# Design review: a minibinder against RsfS

The target is ribosomal silencing factor RsfS from Planctomycetota.

Target sequence: MTSKQNTKAKQFALGVAKLARERHCTDIVVMDLTGISPATDYFVIATGTSDRQMRALADEICQDAKKQGAQRFGRAGYEQARWILLDFVEVVIHIFDTEYRDYYDLELLWGDAERLTIDY

Starting binder: MTLDEAVDKLEEALKASDDYEKASKDFLNEEVKDDPFLYMAISEFIDALFKYIEENKDSGKSKKELALEKFGMKDEFFDELRKRV

Modelled complex:
């Protein structure tokens, strides 16, 4: 049995996690969904500090992705900034406020996924 | 909009389209863009649908027949998502 691995997507996800940390997000997790989800290979989940910080981070992630040749497929929740979802197909970024992070608990929903080590 | 209503609307959008990929992308970015939970749930469904169609492309069934089958199937993950709303 050979496992699938998407090194470009993995490095993009880890890079986003590092940026989120630099921009003061907390509780940052990168999850490996390969073989578990048909939709994507990696989640990056982070807790933001404010609606303005969350939108600014989302914008910066998209700008950095574009420089790497990654076009954003979709976006949800940007205006409300309680949960901002950035869809890059193979990687999906979730930026939550604390209340929504706890309520939706994506880590539990995807509890079988391996968490990646983030080298800050 | 409820998750079941979003799935029904997705089905209608795909029935009306010759290009499932474009219709699916448009749906995600137009109809559910204000609700990340719905976006995530529908995105999962769309990719499961496309996987089902690809896995059964040699079945002798049309894309439309396969899509109809998938919309009628139980999805254990989707049932779990319904508990969250």
């Amino acid at each position: 049995m050979t496992s699938k691995q998407n090194t470009k997507a993995k490095q993009f996800a880890l890079g986003v996690a590092k940026l989120a940390r630099e921009r003061h997000c907390t509780d940052i997790v990168v999850m490996d969904l390969t073989g578990i989800s048909p939709a994507t290979d990696y989640f990056v989940i982070a807790t933001g500090t404010s609606d303005r910080q969350m939108r600014a981070l989302a914008d910066e992630i998209c700008q950095d992705a574009k420089k790497q040749g990654a076009q954003r497929f979709g976006r949800a929740g940007y205006e409300q900034a309680r949960w901002i979802l950035l869809d890059f197909v193979e990687v999906v970024i979730h930026i939550f406020d604390t209340e929504y992070r706890d309520y939706y608990d994506l880590e539990l929903l995807w509890g079988d996924a391996e968490r990646l080590t983030i080298d800050y | 909009m409820t998750l079941d209503e979003a799935v029904d609307k997705l089905e209608e959008a795909l029935k009306a389209s010759d290009d499932y990929e474009k219709a699916s992308k448009d749906f995600l970015n137009e109809e559910v863009k204000d609700d990340p939970f719905l976006y995530m749930a529908i995105s999962e469904f769309i990719d499961a649908l496309f996987k089902y169609i690809e896995e059964n492309k040699d079945s002798g069934k049309s894309k439309k027949e396969l899509a109809l089958e998938k919309f009628g199937m139980k999805d254990e993950f989707f049932d779990e998502l319904r508990k969250r709303v």

All structures and binding effects described here are computed predictions, not measurements.

## 1. D47G

The predicted affinity conferred by D47G exceeds that of the starting binder. On helix 3, D47 lies against target loop residues P38 and A39, which glycine only grazes. Removing a carboxylate from this nonpolar spot plausibly outweighs the lost packing. This design becomes the running best.

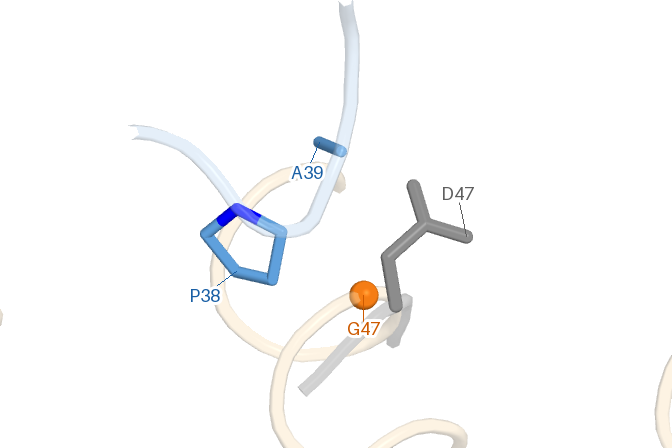
D47G beside target P38 and A39, with the old side chain gray, the new one orange and target residues blue. In every panel, a dashed line is a polar contact in that particular model; the discussion ignores those that don't recur across predictions.

## 2. S43R+R84N

With S43R+R84N, affinity is expected to stay put. On helix 3, R43 improves on serine's marginal contacts with a salt bridge to target D87 and a hydrogen bond to the target A39 backbone. In the binder's tail, N84 loses arginine's contacts with target Y104 and L109. The effects may cancel, or both may be small. Neither mutation is kept.

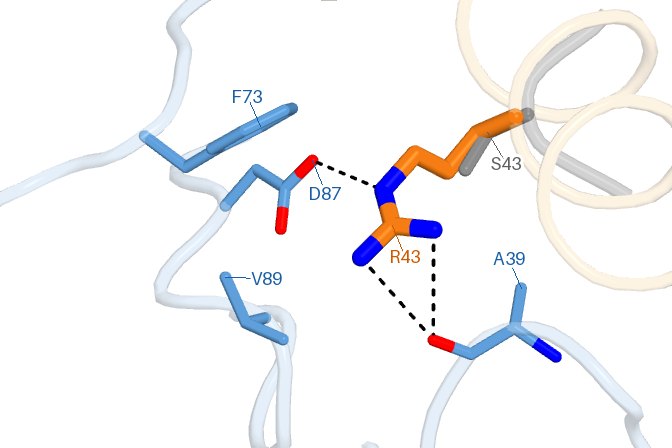
S43R with target A39, F73, D87 and V89.

## 3. P36G+R84E

P36G+R84E seems to diminish predicted affinity. Helix 3's P36 nestles against target A76, G77, W83 and L85, a patch glycine hardly reaches, while E84 has no lasting target contact. Losing proline's packing and rigidity is a likely cost, though either mutation could be responsible.

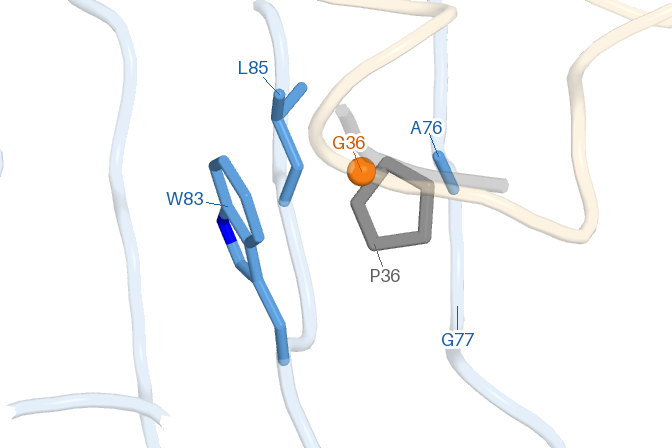
P36G with target A76, G77, W83 and L85.

## 4. Y39K+E44R

Y39K+E44R, applied to helix 3, is predicted to yield a far looser binder. Y39 covers target G74, A76 and L85 and hydrogen-bonds to D87; lysine keeps only A76. R44 loses glutamate's hydrogen bond to target S37 and most of its contact with W110. The binder also shifts, breaking three hydrogen bonds to the target backbone.

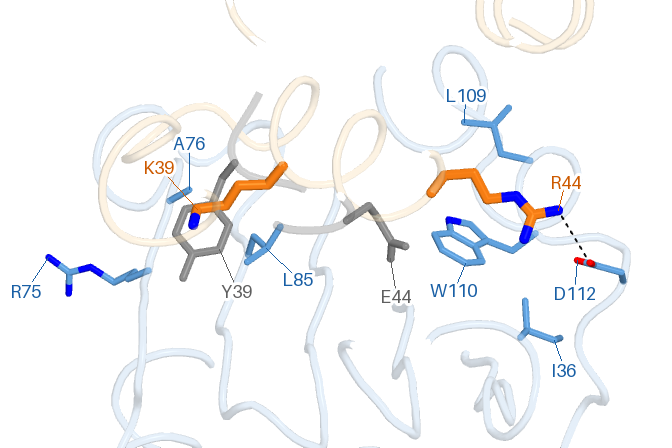
Y39K+E44R with target residues including A76, L85 and W110.

## 5. G47Y+F77I

The modelled affinity conferred by G47Y+F77I trails that of the running best. Y47 restores packing against target P38 and A39. On helix 4, I77 keeps phenylalanine's contact with target W110 but loses L109, and binder N29 loses a hydrogen bond to target R75. The two mutations' effects cannot be separated.

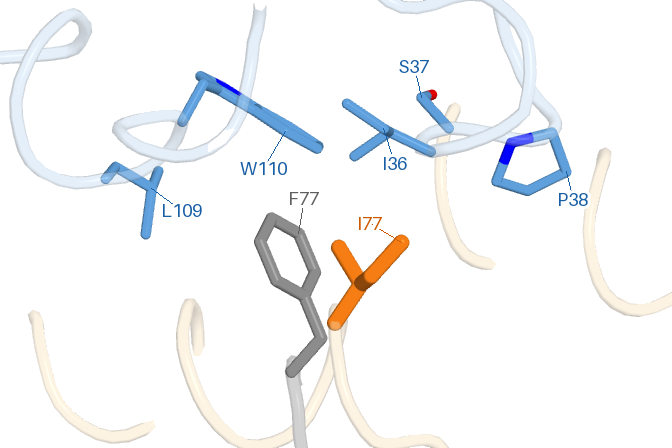
F77I with target residues including L109 and W110.

## 6. P36I

With P36I, affinity is expected to fall sharply. Isoleucine retains target A76 and W83 but loses G77 and L85, and the backbone hydrogen bond between binder K33 and target G77 disappears. This single mutation suggests that hydrophobicity is not enough, and that the site suits proline's compact ring and constrained backbone.

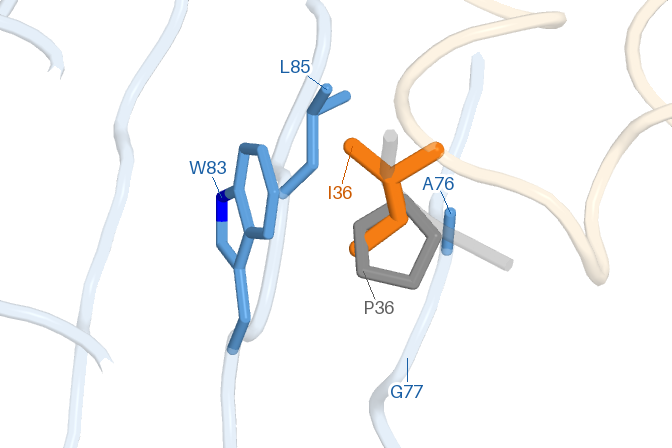
P36I with target A76, G77, W83 and L85.

## 7. P36W+A48M

P36W+A48M appears to diminish computed affinity greatly. The binder cannot be placed reliably, so its new contacts are unknown. Tryptophan may be too bulky for proline's site, but methionine could also matter, replacing a helix 3 alanine that just brushes target P38.

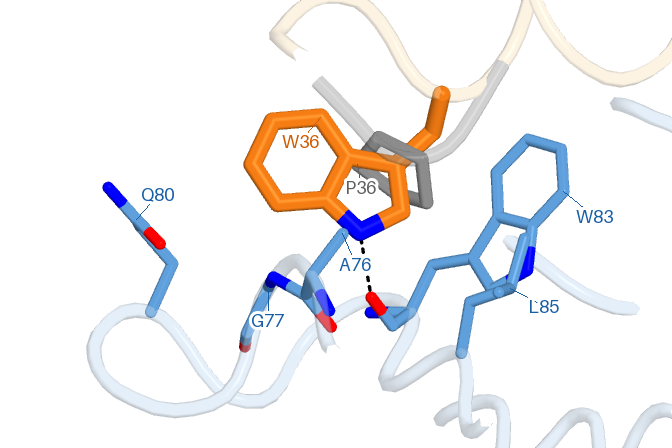
P36W with target A76, G77, Q80, W83 and L85.

## 8. S43W+E44W

S43W+E44W yields a much looser binder in the prediction. W43 reaches target A39, T40, F43 and V92, well beyond serine's range, while W44 rests against target P38 and W110 without glutamate's bond to S37. Binder F77 loses target L109 and W110. Two adjacent indoles may crowd the interface despite their added packing.

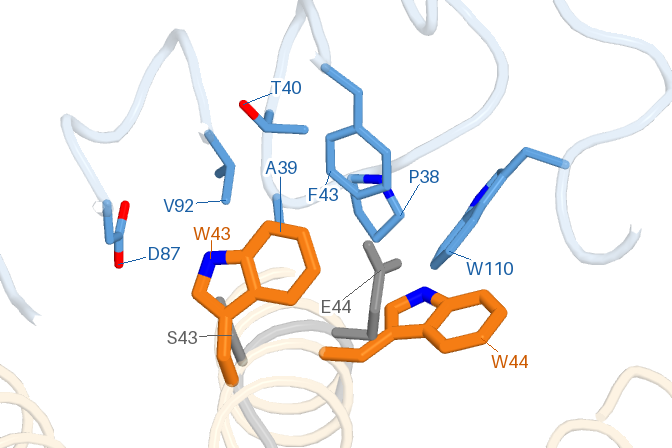
S43W+E44W with target residues including P38, F43, V92 and W110.

## 9. P36D+R84L

The predicted affinity conferred by P36D+R84L falls far below that of the running best. No dependable bound arrangement emerges to explain why. Aspartate would bring charge into proline's largely nonpolar site, and leucine cannot reproduce arginine's side-chain hydrogen bond to the target Y104 backbone.

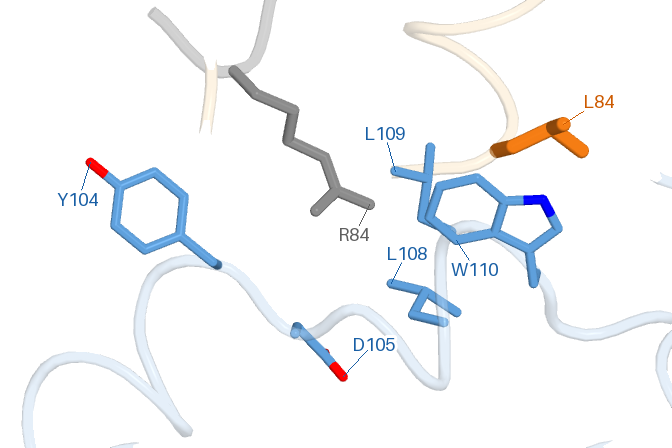
R84L near target Y104 and L109, with the variant laid onto the earlier design's pose.

## 10. E11K+R84N

With E11K+R84N, computed affinity stays about level. Position 11, on helix 1, makes no stable target contact with either side chain. N84 gives up the bond to target Y104 and only skims L109, suggesting that arginine's contacts are dispensable. The running best still carries D47G alone.

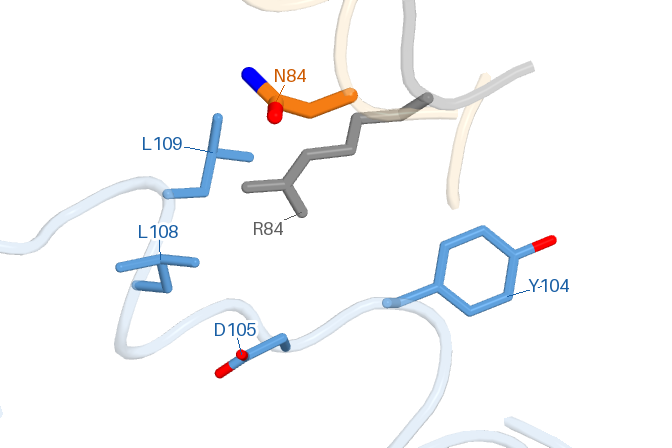
R84N with target Y104, D105, L108 and L109.

## 11. Y39W

Y39W seems to leave predicted affinity intact. Tryptophan keeps tyrosine's contacts with target G74 and L85 and its hydrogen bond to D87, while trading A76 for F73. Binder N29 and K33 lose their bonds to the target backbone, but binder L28 and R84 gain contacts. Either aromatic hydrogen-bond donor apparently serves here; Y39 is retained.

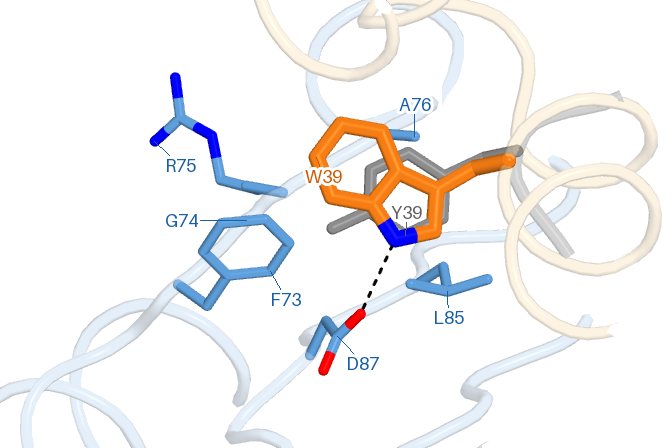
Y39W with target residues including F73, G74, L85 and D87.

## 12. N29L

N29L, applied to helix 2, is predicted to yield a binder equivalent to the running best. Asparagine's hydrogen bonds to the backbone of target F73 and R75 give way to leucine packing against F73. Nonpolar contact may compensate for the lost bonds. The mutation is not carried forward.

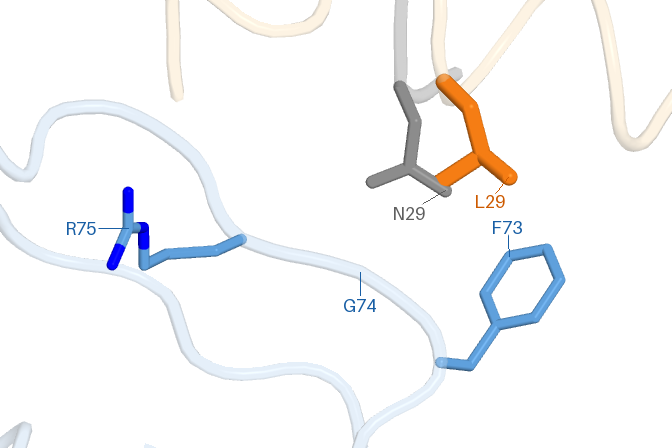
N29L with target F73, G74 and R75.

## 13. K33A+G47W

The computed affinity conferred by K33A+G47W roughly equals that of the running best. Binder loop residue 33 keeps its hydrogen bond to target G77, which needs only backbone atoms. W47 covers target P38, A39 and V89. That tolerance for bulk suggests D47G helps by removing aspartate rather than by making room. Neither mutation is kept.

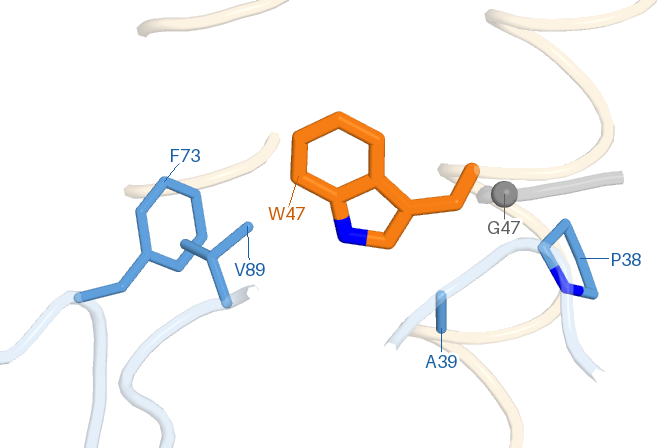
G47W with target P38, A39, F73 and V89.

## 14. R82F+R84N

With R82F+R84N, affinity is expected to increase. On helix 4, R82 has no persistent target contact, whereas F82 leans on target L109. N84 hydrogen-bonds to the backbone of that leucine, replacing arginine's bond to target Y104. Nearby, binder L81 moves from target L109 to W110, and binder F77 releases both.

Designs 2 and 10 contain R84N without a gain, which points toward the new hydrophobic contact or the combination, though neither mutation is tested alone. Both join D47G in the running best.

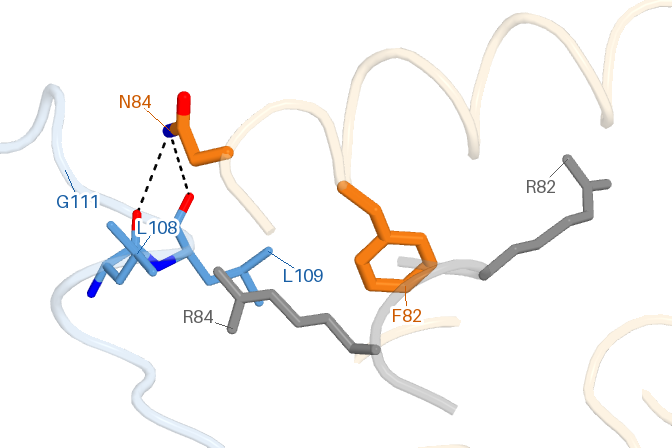
R82F+R84N near target L108, L109 and G111, with the old binder laid onto the new pose.

## 15. E44F+F82W

E44F+F82W seems to reduce modelled affinity. F44 contacts target P38, A39, F43 and W110 but forfeits the hydrogen bond to S37. W82 meets target L109 as phenylalanine does, while binder K83 loses a salt bridge to target D112. The polar losses may outweigh the added packing, though neither mutation is isolated.

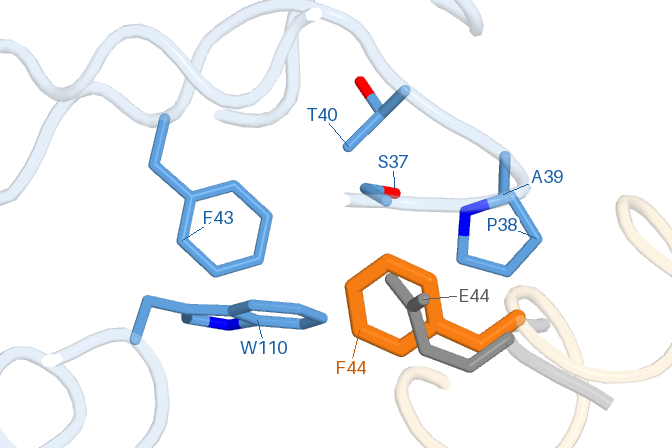
E44F with target residues including S37, P38, F43 and W110.

## 16. A41V+K64L

A41V+K64L yields a binder predicted to match the running best. Neither position 41 on helix 3 nor position 64 on helix 4 steadily engages the target before or after, consistent with the neutral result. The running best is unchanged.

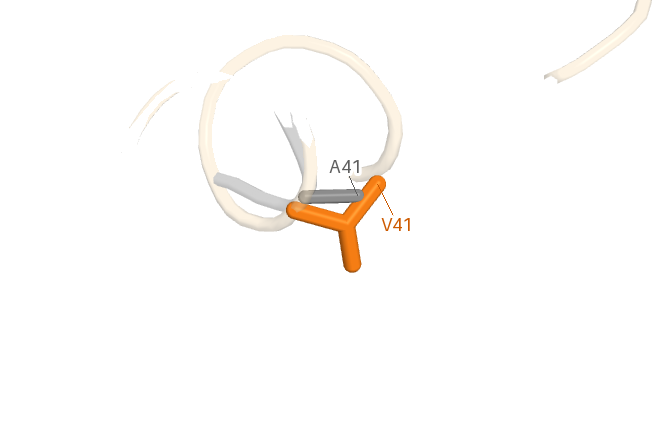
A41V, with no target residue close enough to be drawn.

## The best design and what the predictions favor

Design 14, carrying D47G+R82F+R84N, is the overall best, with predicted binding far better than that of the starting binder.

Its sequence: MTLDEAVDKLEEALKASDDYEKASKDFLNEEVKDDPFLYMAISEFIGALFKYIEENKDSGKSKKELALEKFGMKDEFFDELFKNV

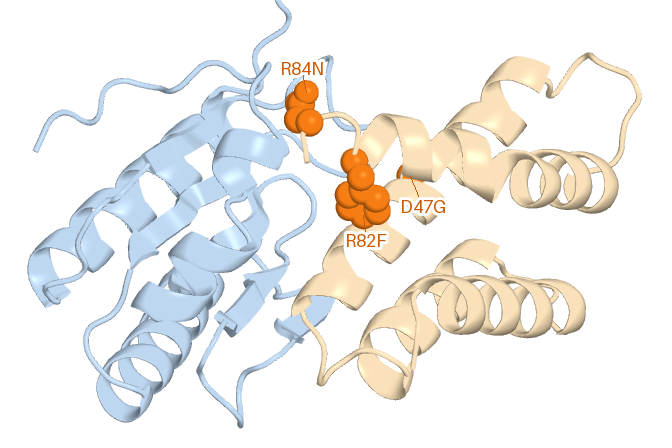
The whole final complex, with the target pale blue, the binder pale orange and D47G+R82F+R84N as orange spheres.

The predictions favor an interface centered on binder helix 3. Proline suits position 36, against target W83 and L85; every design replacing it fares worse. Position 39 appears to need an aromatic that can hydrogen-bond to target D87, whether tyrosine or tryptophan. Binder F37 and M40 add nonpolar packing around target W83, although neither is varied. Glutamate is the safest choice at 44, where it meets target S37 and W110: designs with arginine or aromatics there rank lower, always alongside a second mutation. Position 47 favors glycine over aspartate and can accommodate tryptophan.

At the edges, binder N29 and K33 hydrogen-bond to the target backbone, but their side chains look replaceable. Toward the binder's C-terminus, the favored arrangement puts hydrophobic L81 and F82 against target W110 and L109, with binder N84 bonding to the L109 backbone and binder K83 pairing with target D112.

The predictions argue against replacing binder P36, placing an acid beside target P38 and A39, or trading helix 3's hydrogen bonds for bulk.